# Refining a minibinder against an SCP domain-containing protein

The target is an SCP domain-containing protein from Amniota.

Target sequence: MRTLASSPLQKSANRTARTPEAGKARLTEPLRVCGSERFLRPTMILRKKLSYLWTLGLCLVASKSPPKVPSIKDDTFIEECLRFHNEARSNVSPPAADMKYMSWDEALAKTAEAWAKKCKFSHNSCSSKLYECHPTFQYAGENLWLGPLTISAAKFAIDMWYDERKFYDFNTKSCSKICGHYTQVAWADSYKVGCAVAICPNFGSPDSALFVCNYAPA

Starting binder sequence: MKFSEFDLQEGDVFQAERDGFDVAVTKYNGKINLHADGETYDMTDYTAEEIDEMMEELYEEWKKEQ

In silico complex, binder last:
């Protein structure tokens, strides 16, 4: 066979592959772009008389300053990631008698942070290599979310993963459509999680972000 | 999964996963980008069906490397 290098894929680096098959594909929540029409913005409106140079921006637009990227050591970020995971895990159908409570793992969070900062929409190869995602867990699970960096990126990401539950059949342990994010969130034996987020403008918007969570046991 | 069945609007993200292969399509400022296997492809001038074909081609190439 001649080389695949002359295939449409190779000749057209701007062209794409096909969709995933067989119940693995996922739909995500829409990406929101702050500062455009039709998007809700958190705004502070100062109605004071114009008395300062900086008030010029007040009249035109609620500022679309992107939220700051939270640190993996930020207690609010950690609390949100844990709360939304454990809320989802408490709300599975059928109810789980053996659902472990998830707690934070700093090594998983560091792994997630390093990966998110690469701004590559793909799974970390460490997840399938012995002890490469974590020093004492053999393997780790991983969920990815691409979307706008908002003050609630963790909530949007985890809600999107949880919403895949509508495609999961507990009796057959199978998915009618893609539901692998849900099965990771709801995996009863996973009791450690670490998450991170990075701004990734290469995804098409100045506030595009990659949100990564790693889980153990996988 | 078929991207062509999704009506991607400005600022939206289509996202899917197949057997550990992640793919997303974004639309920002009229630019359409396909993100797969750590690469980003400008797909602005392609039809939704051509994007579906590209996603399948990228999946098949990725699968050979697994």
């Amino acid at each position: 066979m001649r080389t695949l290098a002359s295939s449409p894929l190779q000749k057209s680096a701007n062209r794409t592959a096909r969709t995933p098959e067989a119940g693995k594909a996922r739909l995500t929540e829409p990406l929101r772009v702050c500062g455009s029409e039709r998007f809700l913005r958190p705004t502070m409106i100062l109605r004071k008389k114009l008395s300062y140079l900086w008030t010029l921006g007040l009249c035109l637009v609620a500022s679309k300053s992107p939220p700051k990227v939270p640190s993996i050591k930020d207690d609010t970020f950690i609390e949100e990631c844990l709360r939304f995971h454990n809320e989802a895990r408490s709300n599975v159908s059928p109810p789980a008698a053996d659902m472990k409570y998830m707690s934070w793992d700093e090594a998983l969070a560091k792994t997630a942070e390093a990966w998110a900062k690469k701004c590559k929409f793909s799974h970390n190869s460490c997840s399938s290599k012995l002890y490469e995602c974590h020093p004492t867990f053999q393997y780790a699970g991983e969920n990815l979310w691409l979307g706008p960096l908002t003050i609630s990126a963790a909530k949007f990401a985890i809600d999107m993963w949880y919403d895949e539950r509508k495609f999961y059949d507990f009796n057959t342990k199978s998915c009618s459509k893609i539901c692998g994010h849900y099965t990771q969130v709801a995996w009863a034996d996973s009791y450690k999680v670490g998450c991170a987020v990075a701004i990734c403008p290469n995804f098409g918007s100045p506030d595009s972000a990659l949100f990564v969570c790693n889980y153990a046991p996988a | 999964m078929k991207f062509s069945e999704f009506d991607l609007q400005e600022g939206d993200v289509f996202q899917a996963e197949r057997d550990g292969f992640d793919v997303a399509v974004t639309k920002y400022n009229g630019k359409i980008n396909l993100h797969a296997d750590g690469e980003t492809y400008d797909m602005t001038d392609y039809t939704a069906e051509e994007i579906d074909e590209m996603m399948e081609e990228l999946y098949e190439e990725w699968k050979k490397e697994q």

All structures and binding changes here come from computation, not measurement.

## 1. D to N at position 22

Does D to N at position 22 disrupt the binder's association with the target? No, predicted association is greatly promoted, making this the best design so far.

On the binder's second strand, D22 lies against target F121, H123 and L144 and hydrogen bonds to H123. In a different binding pose, N22 retains that bond and the F121 contact. The side chains are similar in size, so removing the negative charge may be what helps.

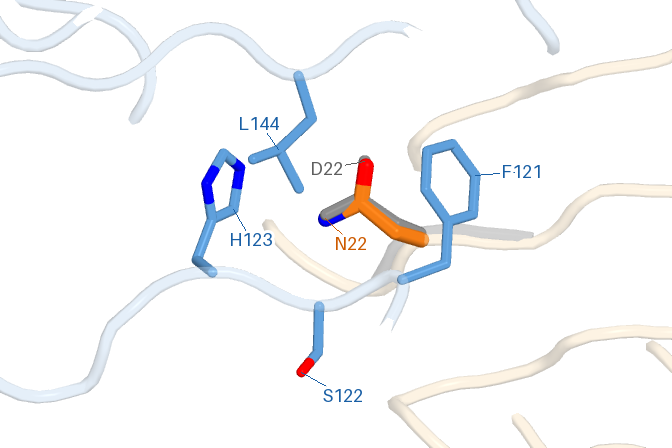
D to N at position 22, with the old side chain in gray, the new one in orange, and target F121, S122, H123 and L144 in blue. Only one of the repeated predictions is pictured each time, with dashes for its possible hydrogen bonds; the text goes by what most predictions agree on, which may be fewer bonds.

## 2. T to S at position 40

Is T to S at position 40 better, worse or a tie? Worse for predicted binding, so T40 stays.

Both residues only graze target N202 from the fourth strand, and the pose shifts. The contacts do not explain the loss, though threonine's branched side chain generally suits a strand better than serine does.

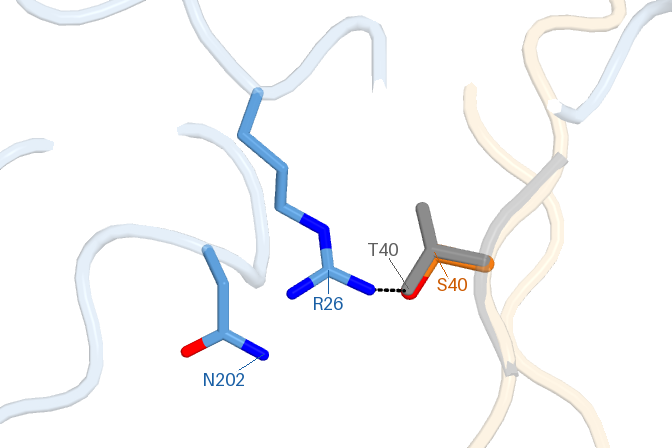
T to S at position 40, with target R26 and N202.

## 3. A to V at position 24

How does A to V at position 24 look for binding? Very poor: predicted binding deteriorates sharply, and A24 is kept.

The methyl group of A24, on the second strand, rests against target F121. With valine, the binder cannot be placed reliably. A plausible reading is that the space beside the aromatic ring is too tight for a branched side chain.

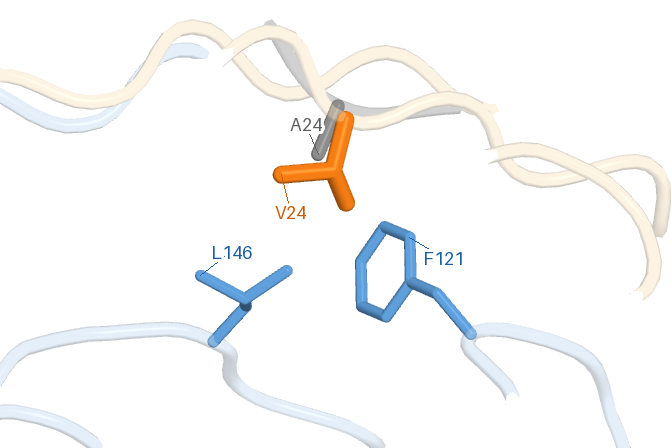
A to V at position 24, overlaid on the earlier pose, with target F121 and L146.

## 4. N to L at position 22

Is predicted binding lower or higher after N to L at position 22? Neither; it is essentially the same, and N22 remains.

Leucine gives up the hydrogen bond to target H123 but, in a shifted pose, lies against F121, S122, H123 and L144. Broader contact may compensate for the missing bond, which is evidently dispensable in this design.

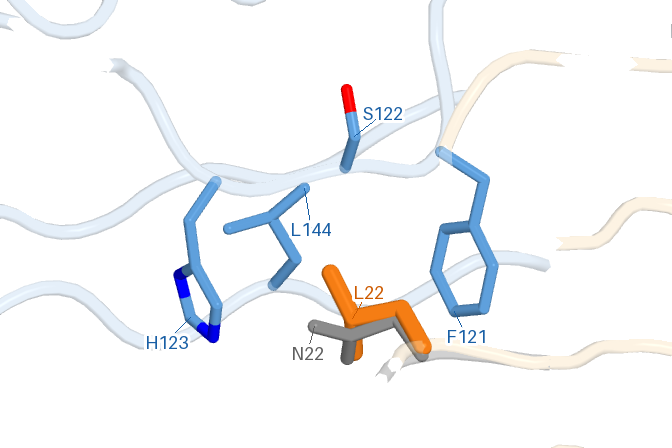
N to L at position 22, with target F121, S122, H123 and L144.

## 5. F to Y at position 6 and G to N at position 20

In your view, do F to Y at position 6 and G to N at position 20 make the binder stick better? Yes, predicted binding improves, and both enter the best design so far.

Both positions are in loops. Residue 6 makes no consistent target contact before or after. G20 only brushes target H123, whereas N20 settles against it as the pose shifts. That added contact could explain the gain, but neither substitution is tested alone.

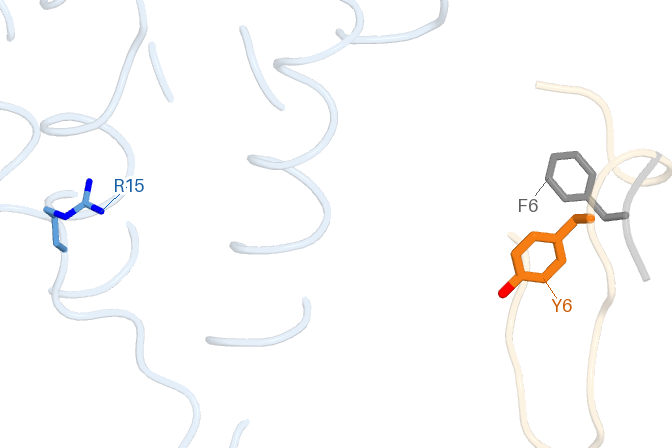
F to Y at position 6, with target R15.

## 6. N to D at position 22

Does N to D at position 22 disrupt association in this newer background? Yes, predicted association is severely disrupted, so N22 stays.

Aspartate still meets target F121 and hydrogen bonds to H123, but the pose shifts. Binder Q15 gains a hydrogen bond to the target L144 backbone, and binder H35 gains contact with F121. Meanwhile, Q15 loses its packing against target W145 and L146, as does binder E17 against H123. Together with design 1, this suggests that a negative charge is unwelcome at position 22.

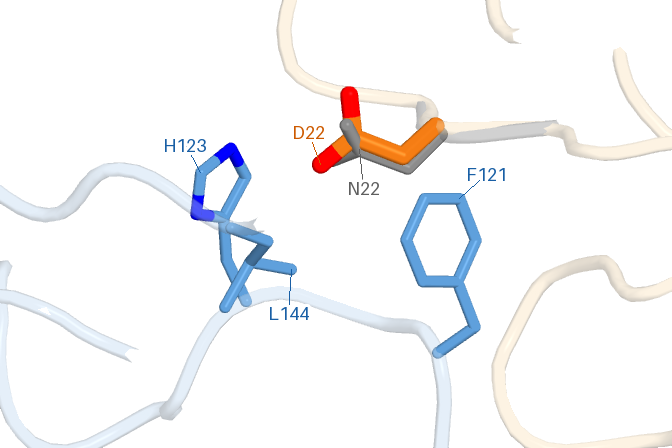
N to D at position 22, with target F121, H123 and L144.

## 7. D to V at position 37

Would you call D to V at position 37 better, worse or a tie? Far worse in the prediction, and D37 is retained.

This loop residue skims target F121 and S122 as aspartate, and only F121 as valine. The pose shifts, and neighboring binder G38 loses its backbone-to-backbone hydrogen bond with F121. Aspartate often suits turns better than valine does, so it may support the loop shape this bond requires.

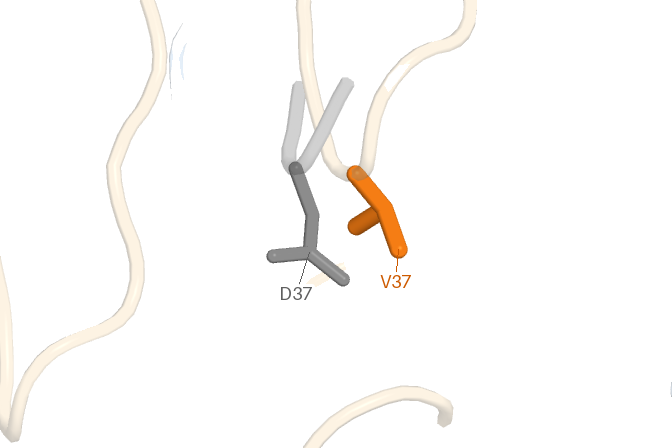
D to V at position 37, with no target residue near enough to be drawn.

## 8. M to L at position 1

How does M to L at position 1 look for binding? Unremarkable, with predicted binding about unchanged, so M1 stays.

At the start of the binder chain, either hydrophobic side chain makes only glancing contact with target I178. Although the pose differs, the tie fits a position that contributes little to the interface.

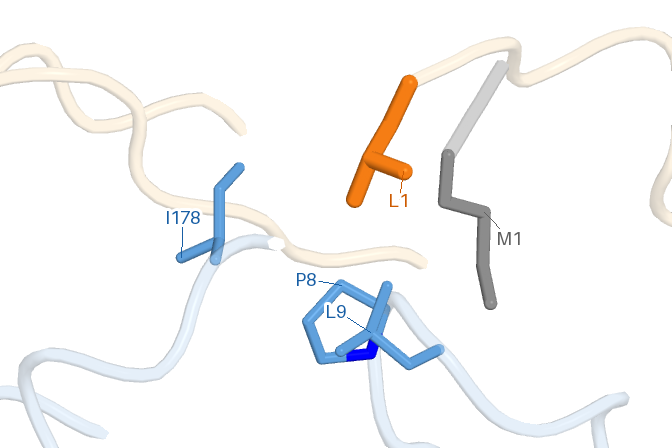
M to L at position 1, with target P8, L9 and I178.

## 9. V to T at position 13 and A to S at position 24

Is binding lower or higher after V to T at position 13 and A to S at position 24? Much lower, by prediction, and neither is kept.

V13, on the first strand, rests against target L146, and A24 against F121. The new design has no dependable pose. Each substitution brings a hydroxyl to a nonpolar contact, where it may lose water without finding a bonding partner. Either or both could be responsible.

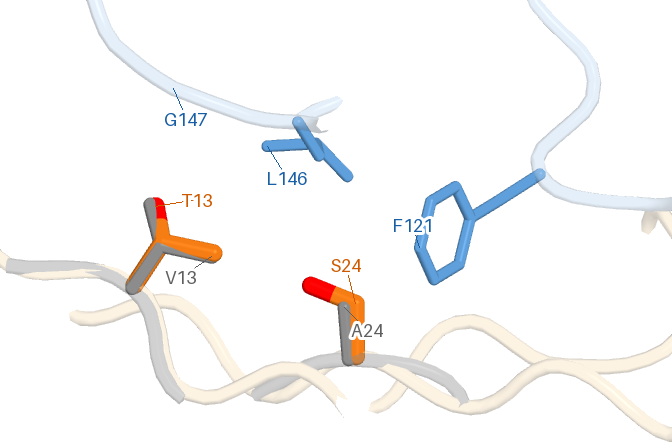
V to T at position 13 and A to S at position 24, overlaid on the earlier pose, with target F121, L146 and G147.

## 10. Q to I at position 15 and N to Y at position 33

Would you expect Q to I at position 15 and N to Y at position 33 to make the binder stick better? No, predicted binding is far worse, and both are dropped.

From the first strand, Q15 contacts target F121, W145, L146 and M160 and hydrogen bonds to the L146 backbone. N33, on the third strand, just grazes target G204. No reliable pose emerges after the substitutions. Isoleucine cannot make glutamine's hydrogen bond, and tyrosine adds bulk, but their effects cannot be separated.

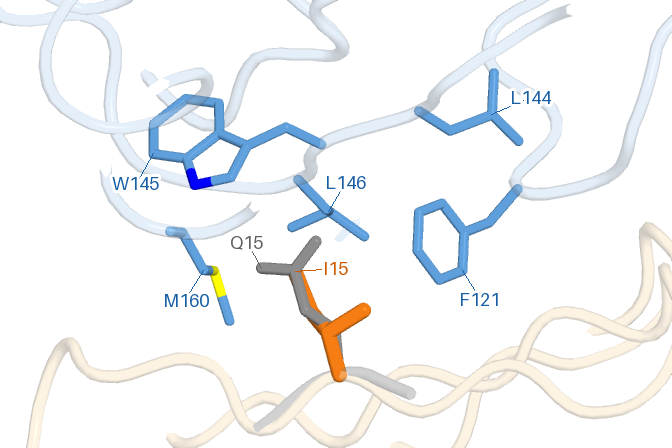
Q to I at position 15, overlaid on the earlier pose, with target F121, L144, W145, L146 and M160.

## 11. Q to R at position 15

Does Q to R at position 15 disrupt association? Yes, predicted association suffers badly, and Q15 stays.

This time glutamine's packing and its bond to the target L146 backbone are tested by a single substitution, and the binder's placement again becomes uncertain. Arginine can donate hydrogen bonds, but its length and charge probably fit poorly among these largely nonpolar target side chains.

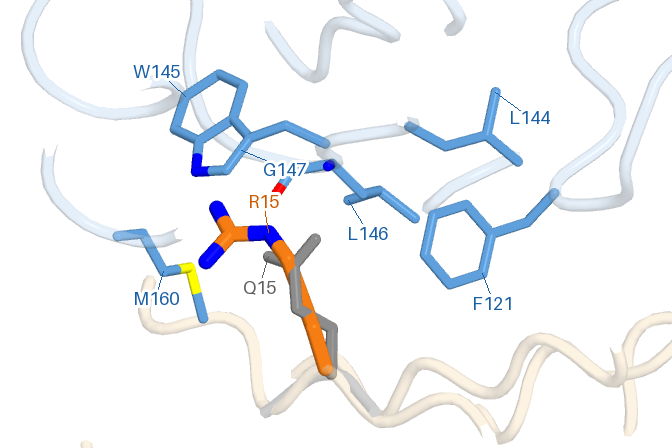
Q to R at position 15, overlaid on the earlier pose, with target F121, L144, W145, L146, G147 and M160.

## 12. V to N at position 13 and E to Q at position 17

Is V to N at position 13 with E to Q at position 17 better, worse or a tie? Far worse for computed binding, so neither is carried forward.

N13 keeps valine's contact with target L146 and adds a hydrogen bond to its backbone. Further along the first strand, Q17 preserves glutamate's hydrogen bonds to target H123 and H181 but packs only against H181. The pose shifts, and binder Q15 loses contact with target W145. Added polarity at 13 or lost charge at 17 could be the cause; the extra hydrogen bond does not rescue the pair.

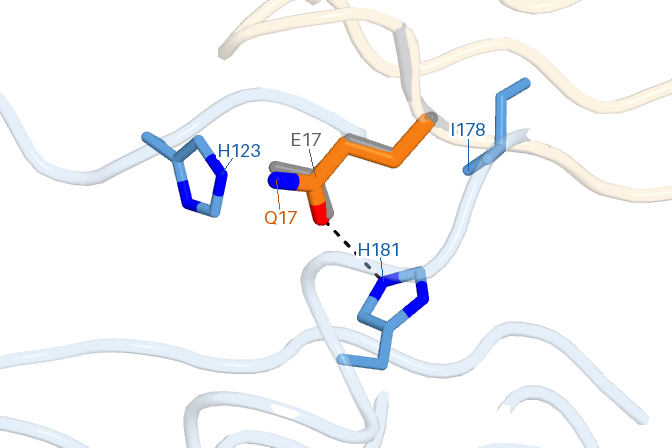
E to Q at position 17, with target H123, I178 and H181.

## 13. N to F at position 22

How does N to F at position 22 look for binding? Very poor; predicted binding falls steeply, and N22 is kept.

Asparagine fits against target F121 and bonds to H123, whereas the phenylalanine design yields no trustworthy pose. Leucine is tolerated in design 4 without that bond, so the ring's size and rigidity are likelier problems than its nonpolar character.

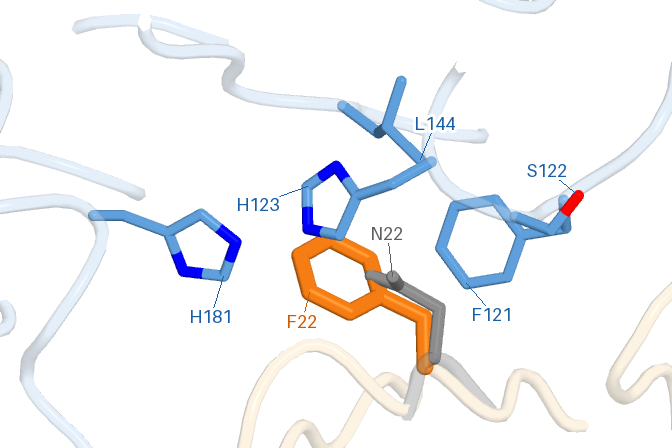
N to F at position 22, overlaid on the earlier pose, with target F121, S122, H123, L144 and H181.

## 14. N to M at position 22 and Y to L at position 28

Is predicted binding lower or higher after N to M at position 22 and Y to L at position 28? Much lower, and the best design so far stands.

On the second strand, N22 meets target F121 and H123, while Y28 lies along the target loop of G204, S205 and P206. The new design cannot be positioned with confidence. Leucine may cover that loop less well than a flat ring, or methionine may be too long at 22; the pair leaves this unresolved.

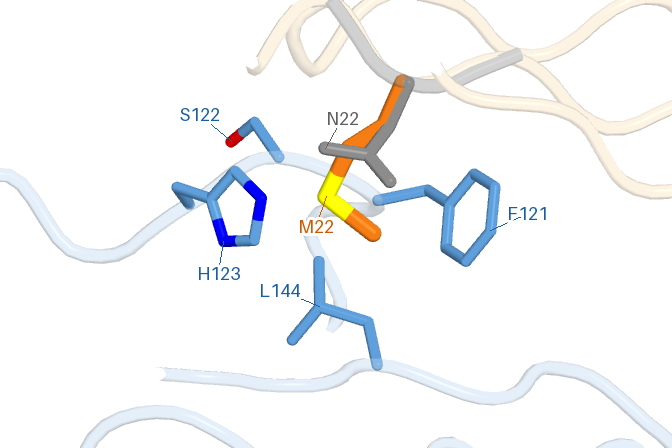
N to M at position 22, overlaid on the earlier pose, with target F121, S122, H123 and L144.

## 15. A to F at position 16

What is your view: does A to F at position 16 make the binder stick better? Yes, predicted binding improves, and this becomes the best design so far.

A16, on the first strand, scarcely reaches target I178, while F16 sits against it. The pose shifts and binder Q15 loses its contact with target W145, but the new hydrophobic contact appears to outweigh that loss.

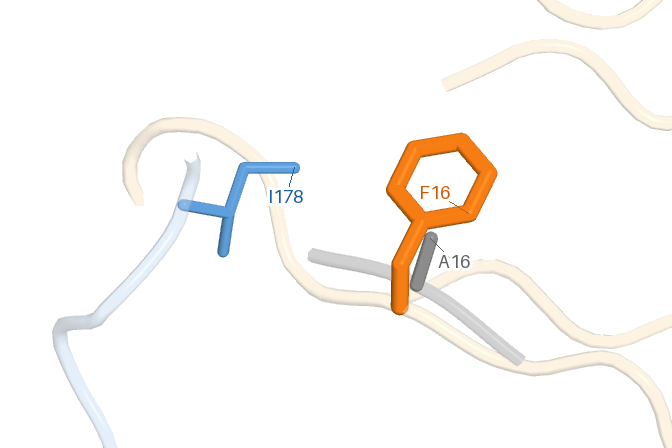
A to F at position 16, with target I178.

## 16. V to D at position 23

Does V to D at position 23 disrupt association? Yes, predicted association weakens, so V23 stays.

Both residues make only marginal contact with target F121, and the pose shifts. The contacts offer no clear explanation, though replacing strand-favoring valine with charged aspartate may unsettle the binder's second strand.

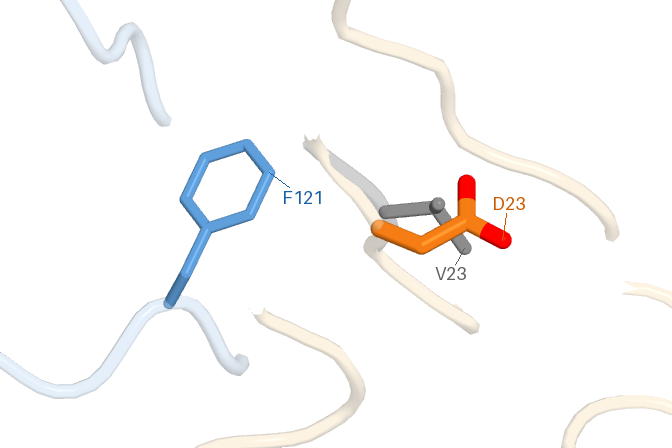
V to D at position 23, with target F121.

## The resulting binder

Design 15 is the best overall, with predicted binding far better than the start and a confidently modelled interface. It carries F to Y at position 6, A to F at position 16, G to N at position 20 and D to N at position 22.

Final sequence: MKFSEYDLQEGDVFQFERDNFNVAVTKYNGKINLHADGETYDMTDYTAEEIDEMMEELYEEWKKEQ

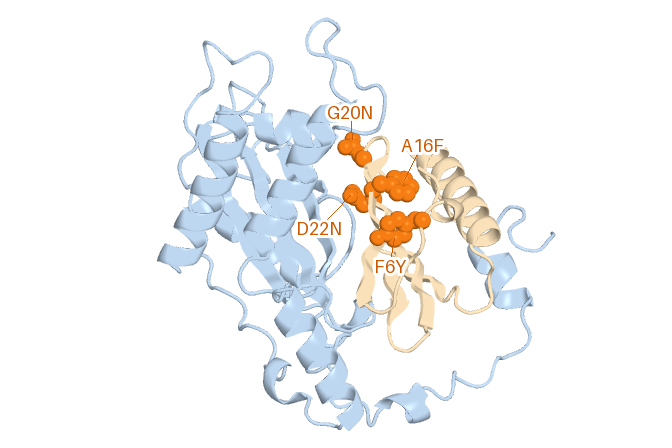
The final complex, with the target in pale blue, the binder in pale orange and side chains that differ from the start as orange spheres.

## What this target wants from a binder

The predictions favor binder strands fitted closely around target F121, H123 and L146. On the first strand, they favor glutamine at 15, bonding to the target L146 backbone, and a large hydrophobic residue at 16, reaching target I178. Nonpolar V13 against target L146 and acidic E17 beside target H123 and H181 seem worth keeping, although both are changed only in pairs.

On the second strand, they favor small alanine at 24 and a neutral, moderately sized residue at 22, such as asparagine or leucine. Binder Y28 covers the target loop from G204 to P206, while binder T26 and H35 bond to the target F203 backbone. From the binder's loops, N20 meets target H123, G38 bonds to target F121, D45 forms a salt bridge with target R18, and Y46 rests on target R15. None of these supporting residues is substituted alone.

The predictions argue against aspartate or phenylalanine at 22, arginine at 15 and valine at 24. They also favor retaining V23, D37 and T40, which hardly touch the target but may hold the binding surface in shape.